Scientist: What is the target, and where does this 70-residue minibinder sit on it?

Target sequence: MKVFISLIIVFAGFQLMAQEEQPIVPVDPETGLIKFREVVDEKGTQNELFNRCIYWVNDFYANPTRVTTIRDYNSGRIEGKHNISIYTYTNDSAKKQAGTVDYVFNIELKHDKYRYTITDLKIHTKTRTPAEKWLNKNDPDYSPHWDEYLQQIADFFAEWSSSLKTKMKPEVKKTKDDW

Starting binder: STPAEEARRLLRQVARDYQRLARRGIDLPSARKRIALAQRFLDSPKPSPDEVASARHLLEEAGEIIRKAA

The two are predicted to dock like this:
Amino acid sequence: MKVFISLIIVFAGFQLMAQEEQPIVPVDPETGLIKFREVVDEKGTQNELFNRCIYWVNDFYANPTRVTTIRDYNSGRIEGKHNISIYTYTNDSAKKQAGTVDYVFNIELKHDKYRYTITDLKIHTKTRTPAEKWLNKNDPDYSPHWDEYLQQIADFFAEWSSSLKTKMKPEVKKTKDDW
Amino acid sequence: STPAEEARRLLRQVARDYQRLARRGIDLPSARKRIALAQRFLDSPKPSPDEVASARHLLEEAGEIIRKAA
Repeated sequence: MKVFISLIIVFAGFQLMAQEEQPIVPVDPETGLIKFREVVDEKGTQNELFNRCIYWVNDFYANPTRVTTIRDYNSGRIEGKHNISIYTYTNDSAKKQAGTVDYVFNIELKHDKYRYTITDLKIHTKTRTPAEKWLNKNDPDYSPHWDEYLQQIADFFAEWSSSLKTKMKPEVKKTKDDW
Repeated sequence: STPAEEARRLLRQVARDYQRLARRGIDLPSARKRIALAQRFLDSPKPSPDEVASARHLLEEAGEIIRKAA
């Protein structure tokens, strides 16, 4: 056999990546619904974390007052709704909007931790089709474009959660020397 | 050559570049996912022009990720 093992592994690895690749978006196994969720350890009182989370909302969203539907300081709960534009490409290499996906997020803040949950992903159509339709590879309308859309959703929430975690860090305290 | 043939050539090039970094222990999951999806578009015997365009875009993004990591 003339083929080097590393070359065979590369080619077989791409086939295995296609076969063994995890779902593009996280799916709750009990409901079959798309669900992004993480508990994040972060120093701070509930009130401190809540205030940092409000700063994040105000920085991340252009219209934060329209985005948030609940800002419950006493319970440490923030709920909001927004959307994602989904794109594809034409044979002219032109970017084309393929749809819009609505989502709901909830952030619960406690002493030294918080949890975000992103759910209720709906394709912005007359019937508000659940985005879970795109998970069904047996759908008669299925195409790899549906996986392209799901990848964009996954990329968006990776950036969403990364930016949140950055803003939730404590601020560096100002030097106290007053000369 | 056809756009599909050009996209398949790009796929092979980007896959080779990805593997070169992977052998050095450099992990690029975002590039790997894009390559895998582009391959699914191009595994069709006659991909539509839009499928070829999507595959090409994914491969261009993967190539950029690889270049930045090199």

Colleague: The target is a DUF4468 domain-containing protein from the Bacteroidota/Chlorobiota group. The binder's second helix lies against a helical stretch of the target from P144 to D155, and its third meets a strand and loop around T88 to N91. Structures and outcomes here are all computed, with nothing measured in a lab. Each variant is compared with the parent sequence, the best design up to that point.

Scientist: What does S44L do in the starting binder?

Colleague: It gives a large predicted gain. Serine, in the loop after helix 2, has no steady partner, whereas leucine rests against the target's P144. Covering that nonpolar proline ring probably explains the benefit, although binder Y18 loses its contact with target F14. L44 is carried forward.

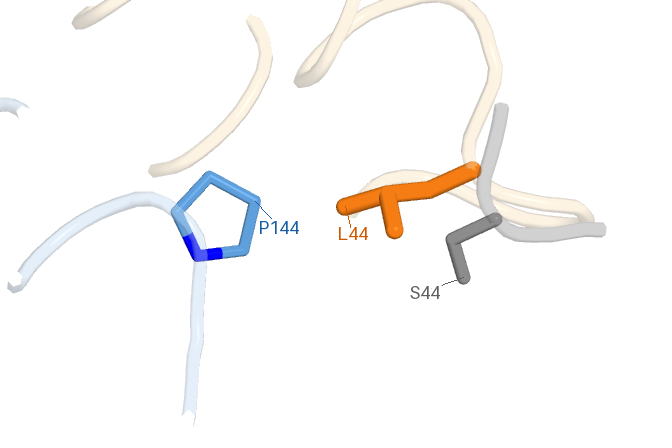
S44L beside target P144, with the old side chain gray, the new one orange and target residues blue. Only one of the repeated predictions is pictured each time, with dashes for its possible hydrogen bonds; the description keeps to bonds found in a majority of the models.

Scientist: How about L37F together with F41Y?

Colleague: That variant is predicted to bind far worse. In the parent's helix 2, L37 lies against target D147 and E148, and F41 against P144, H145 and E148. With both enlarged, the binder has no reliable placement. Crowding or a poorly accommodated hydroxyl could be responsible, but neither replacement can be singled out.

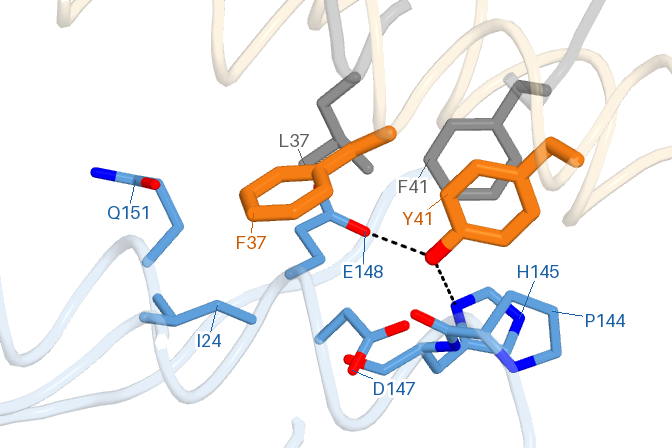
L37F and F41Y with target I24, P144, H145, D147, E148 and Q151.

Scientist: And R34N with R40Y?

Colleague: A large predicted loss. These helix 2 arginines form salt bridges, R34 with target D155 and R40 with target D147, and R40 also hydrogen-bonds to target Y142. The variant's position on the target is uncertain, plausibly because two neutral side chains cannot complement that acidic surface as well.

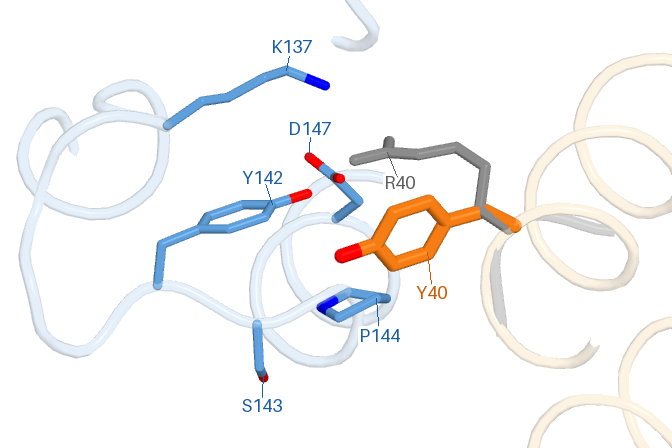
R40Y, with the variant laid onto the parent's pose, near target K137, Y142, P144 and D147.

Scientist: What happens with H57Y?

Colleague: It is expected to be a weaker binder. At this helix 3 position, both histidine and tyrosine lie against target Y89 and hydrogen-bond to it, so the contacts don't explain the difference. The parent sequence keeps histidine.

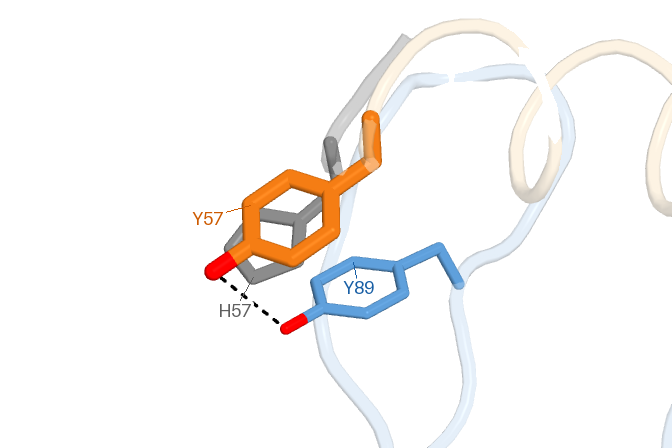
H57Y next to target Y89.

Scientist: What about two glutamates, F41E and D43E?

Colleague: The pair is predicted to bind much worse. D43, late in helix 2, has no steady target contact, while F41 covers target P144, H145 and E148. No dependable arrangement emerges for the variant. Trading an aromatic ring for a negative charge beside E148 is the likelier cause, though this pair doesn't isolate it.

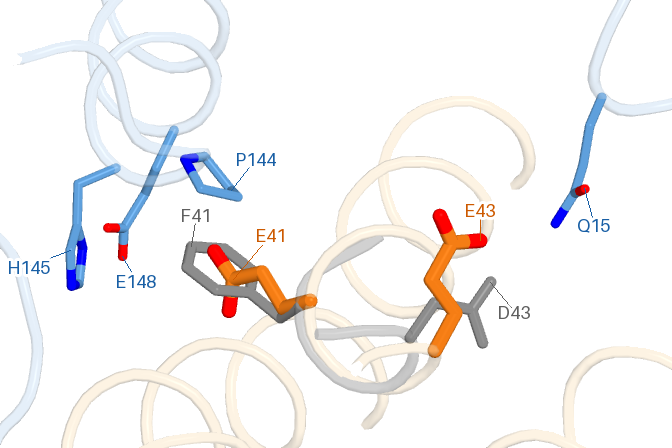
F41E and D43E, with the variant laid onto the parent's pose, near target Q15, P144, H145 and E148.

Scientist: How does L37Q fare alone?

Colleague: It brings a large predicted loss. Leucine sits against target D147 and E148, and with glutamine the binder can no longer be placed with confidence. A polar side chain might seem suited to acidic neighbours, but those residues also have carbon atoms to pack against, and this spot appears to need a nonpolar partner.

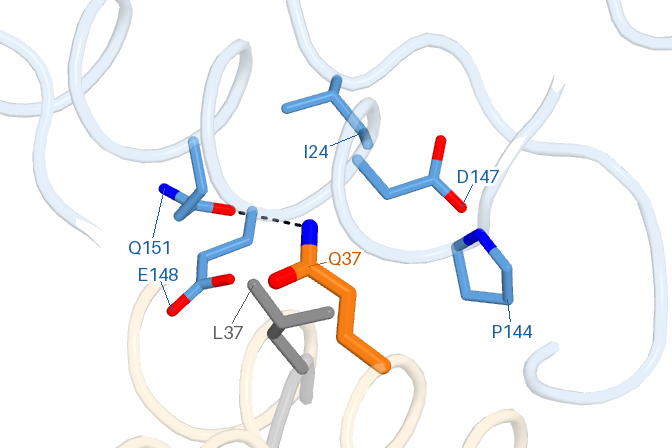
L37Q among target I24, P144, D147, E148 and Q151.

Scientist: And the single replacement R40H?

Colleague: That is expected to be a far weaker binder. Arginine reaches target D147 and Y142, despite the positive K137 nearby, while the histidine variant has no clear docking position. Histidine is shorter and mostly neutral, so it probably cannot supply the salt bridge. The parent sequence still carries only S44L.

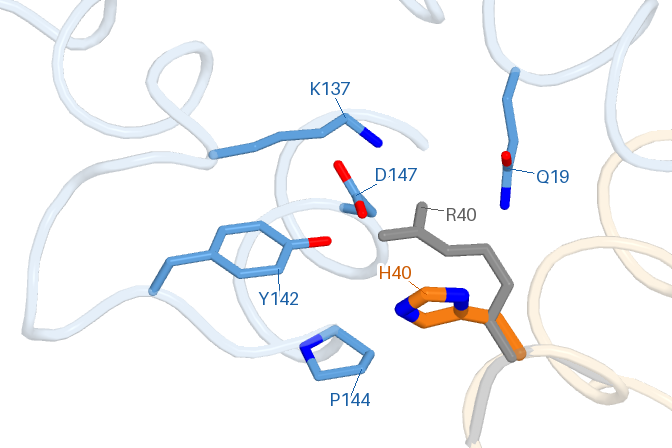
R40H, with the variant laid onto the parent's pose, near target K137, Y142, P144 and D147.

Scientist: What do P49I and A53G do together?

Colleague: They give a predicted gain. In helix 3, P49 rests on target N91 and A53 on target Y89 and T90, whereas the new residues only graze that segment. Binder S54 gains a backbone-to-backbone hydrogen bond with target Y89, and binder D50 trades a hydrogen bond to the N91 backbone for a salt bridge with target K96. Removing alanine's methyl may let the helix settle against the strand, though the pair alone can't establish that. Both enter the parent sequence.

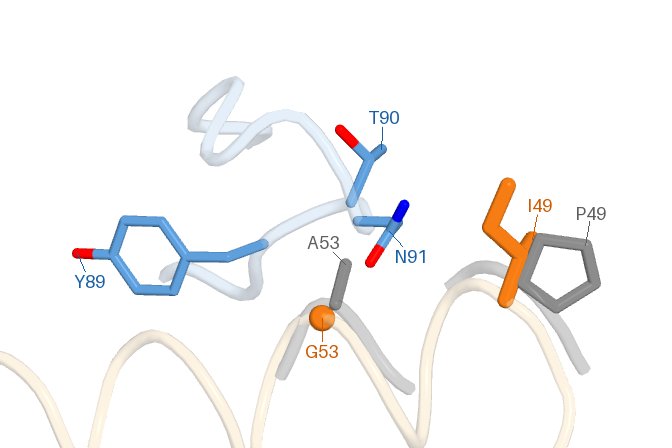
P49I and A53G beside target Y89, T90 and N91.

Scientist: How about I35F with R56Y?

Colleague: That variant is predicted to bind worse. Position 35, in helix 2, touches target F14 with either side chain. R56, in helix 3, brushes target N91 and D92, while tyrosine finds no steady partner. Losing a positive charge near D92 might matter, as might the added bulk at 35. Neither is kept.

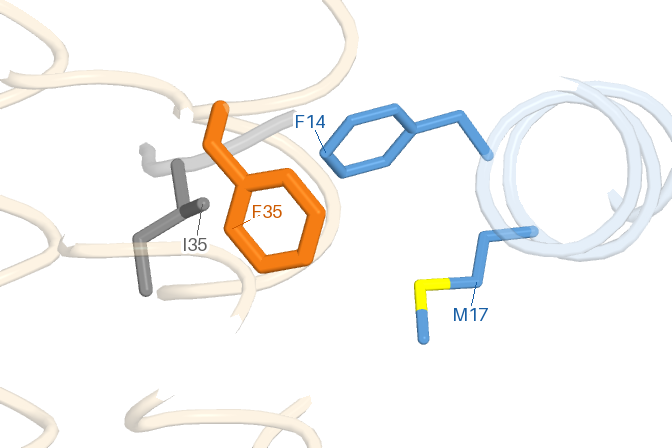
I35F with target F14 and M17.

Scientist: What comes of R32D and I49A?

Colleague: Predicted binding is essentially unchanged. In helix 2, aspartate gives up R32's contact with target L16. Alanine at 49 makes a backbone-to-backbone hydrogen bond with target N91, which isoleucine only skims. Binder V52 also gains contact with N91, and binder S54 a hydrogen bond to target H145. These shifts may offset one another, and the parent sequence stands.

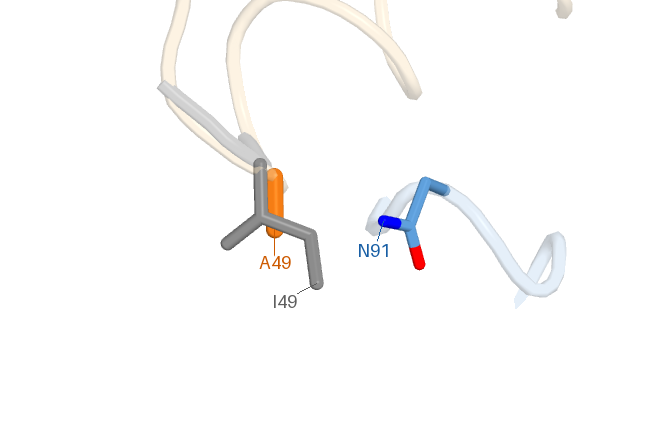
I49A next to target N91.

Scientist: And R34K?

Colleague: It is expected to be a stronger binder. Lysine keeps the salt bridge from helix 2 to target D155, and binder I49 gains a backbone hydrogen bond with target N91. The shorter side chain may allow a subtly different seating, but the local contact offers no clear explanation. K34 is carried forward.

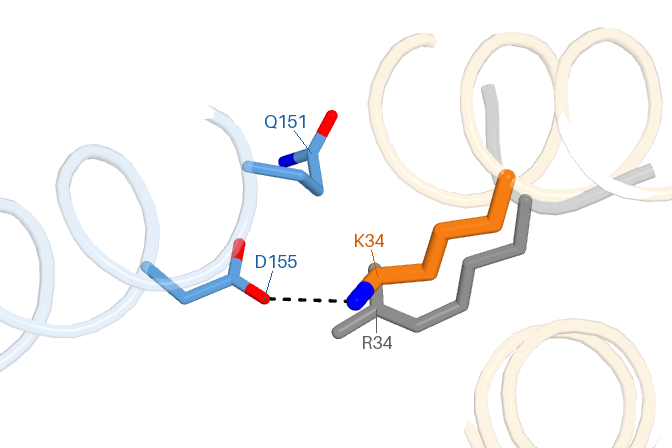
R34K with target Q151 and D155.

Scientist: What if alanine returns, with G53A?

Colleague: The result is a predicted loss. Alanine presses on target Y89 and T90, which glycine hardly reaches, but two backbone hydrogen bonds disappear: binder S54 to target Y89 and binder I49 to target N91. Binder P3 also loses contact with N91. This suggests that even a methyl group holds the backbones apart, so more side-chain contact need not help. Glycine stays.

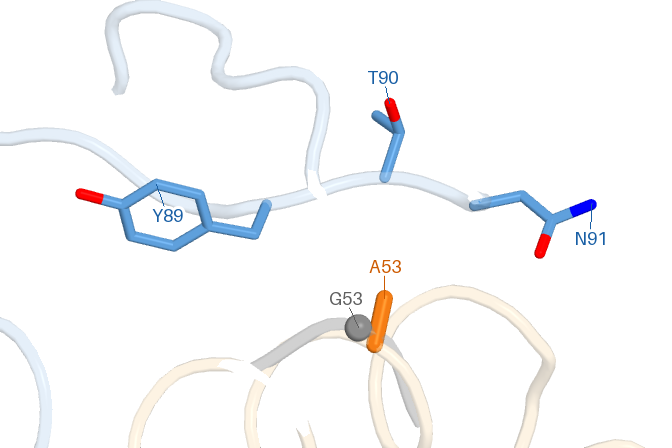
G53A beside target Y89, T90 and N91.

Scientist: What does E61A do?

Colleague: It is predicted to bind about as well as the parent. E61, in helix 3, lies near the similarly charged target D155, and alanine removes that pairing without making a contact of its own. Binder K33 gains a backbone hydrogen bond to target Q151, while I49 loses its bond to target N91. Any repulsion seems minor or offset, and E61 remains.

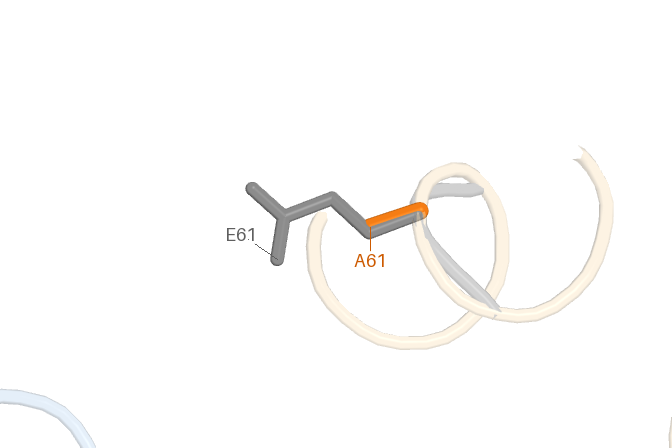
E61A, with the parent laid onto the variant's pose and no target residue close enough to draw.

Scientist: How about L37M with G53I?

Colleague: That combination is predicted to bind far worse. The parent has L37 against target D147 and E148 and G53 just skimming Y89 to N91, but the variant has no trustworthy placement. Since even alanine is unfavourable at 53, isoleucine probably crowds the strand. Methionine's own effect can't be separated.

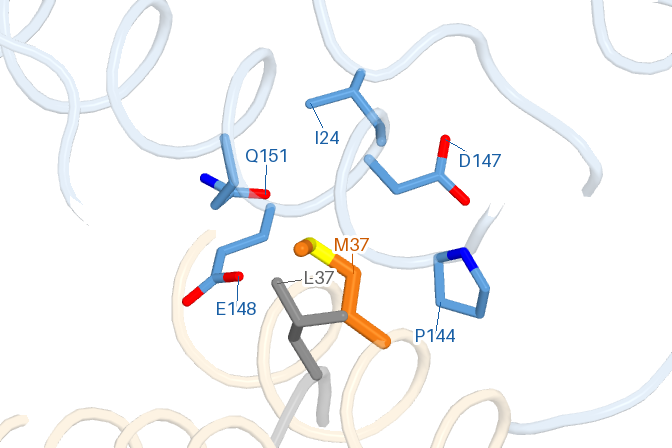
L37M among target I24, P144, D147, E148 and Q151.

Scientist: And R32I with F41T?

Colleague: A large predicted loss follows. The binder docks differently: position 32, without a steady partner in this parent, now touches target P130, while threonine retains none of F41's contacts with target P144, H145 and E148. Losing the broad ring plausibly undermines the original arrangement, although either replacement could contribute.

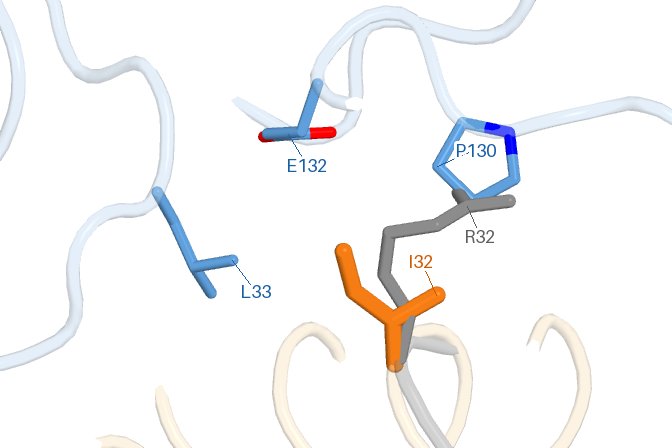
R32I, with the parent laid onto the variant's pose, near target L33, P130 and E132.

Scientist: What about R40Y with S54H?

Colleague: It is expected to be a much weaker binder. In the parent, R40 engages target D147 and Y142, and S54, in helix 3, hydrogen-bonds to target T88, Y89 and E148. The variant moves to another surface, where Y40 lies against target I54, P64, T65 and R71 and hydrogen-bonds to T68, and binder H54 touches target Y73. Those new contacts probably reflect a poor fit at the original site. Neither replacement is kept.

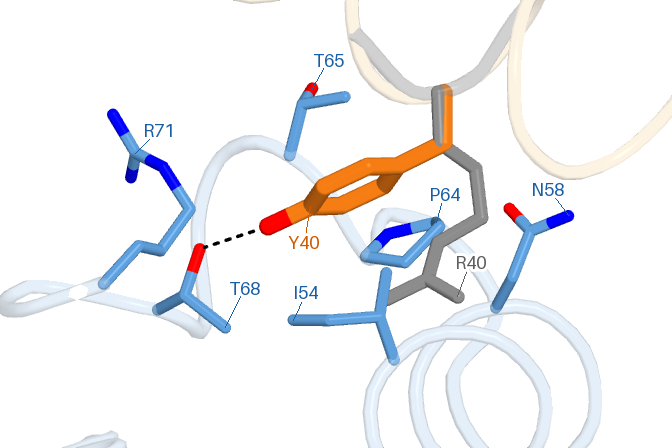
R40Y, with the parent laid onto the variant's pose, near target I54, P64, T65, T68 and R71.

Scientist: How do L37I and I49P fare?

Colleague: Together they are predicted to bind better. Isoleucine at 37 keeps leucine's contact with target D147 and exchanges E148 for I24 and Q151, while binder R40 gains packing against target P144. Proline at 49 preserves the backbone hydrogen bond to target N91, though not isoleucine's packing there. A differently branched nonpolar side chain may fit better at 37, but the credit belongs to the pair, and both are kept.

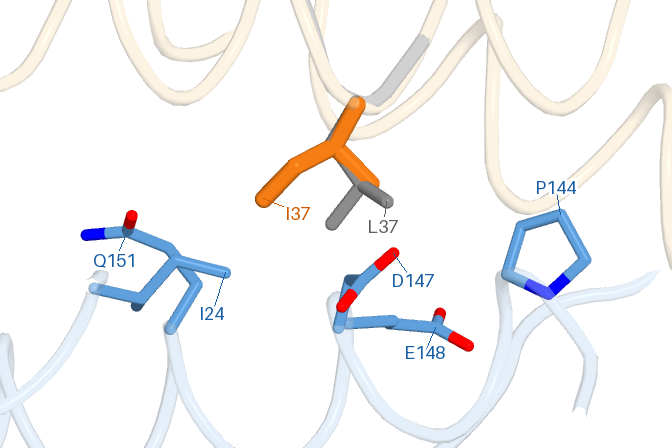
L37I, with the parent laid onto the variant's pose, among target I24, P144, D147, E148 and Q151.

Scientist: Which design ranks highest overall?

Colleague: That one, which is predicted to bind far better than the start. It carries R34K, L37I, S44L and A53G, with the original proline at 49, and its modelled interface is confident.

Final binder: STPAEEARRLLRQVARDYQRLARRGIDLPSARKKIAIAQRFLDLPKPSPDEVGSARHLLEEAGEIIRKAA

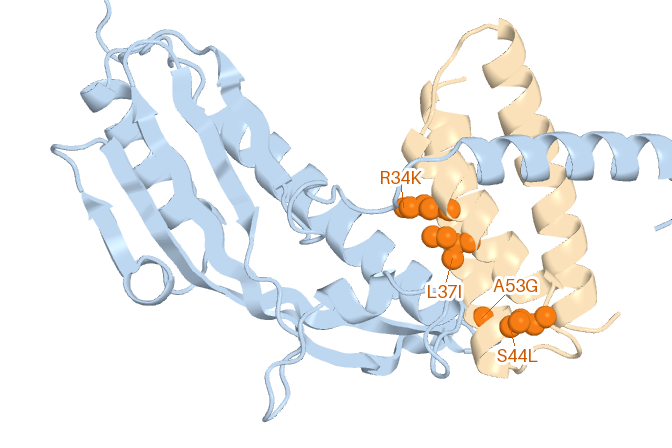
The whole final complex, with the target pale blue, the binder pale orange and side chains that differ from the start as orange spheres.

Scientist: So what does this target want from a binder?

Colleague: Along the target's helical stretch, the predictions favor nonpolar packing with positive charges alongside. That means leucine at binder position 44 against P144, phenylalanine at 41 over P144, H145 and E148, and isoleucine or leucine at 37. Lysine at 34 pairs with target D155, and arginine at 40 with target D147.

Along the target's strand, they favor close backbone approach: glycine at binder position 53, serine at 54 for hydrogen bonds, and histidine rather than tyrosine at 57 against Y89. Position 49 seems more tolerant, since proline, alanine and isoleucine can all make the backbone bond to target N91.

They argue against glutamine at 37, histidine at 40 and added bulk at 53. Every variant that alters F41 or S54 is also a large predicted loss, so both are best retained, although those replacements always come paired with another.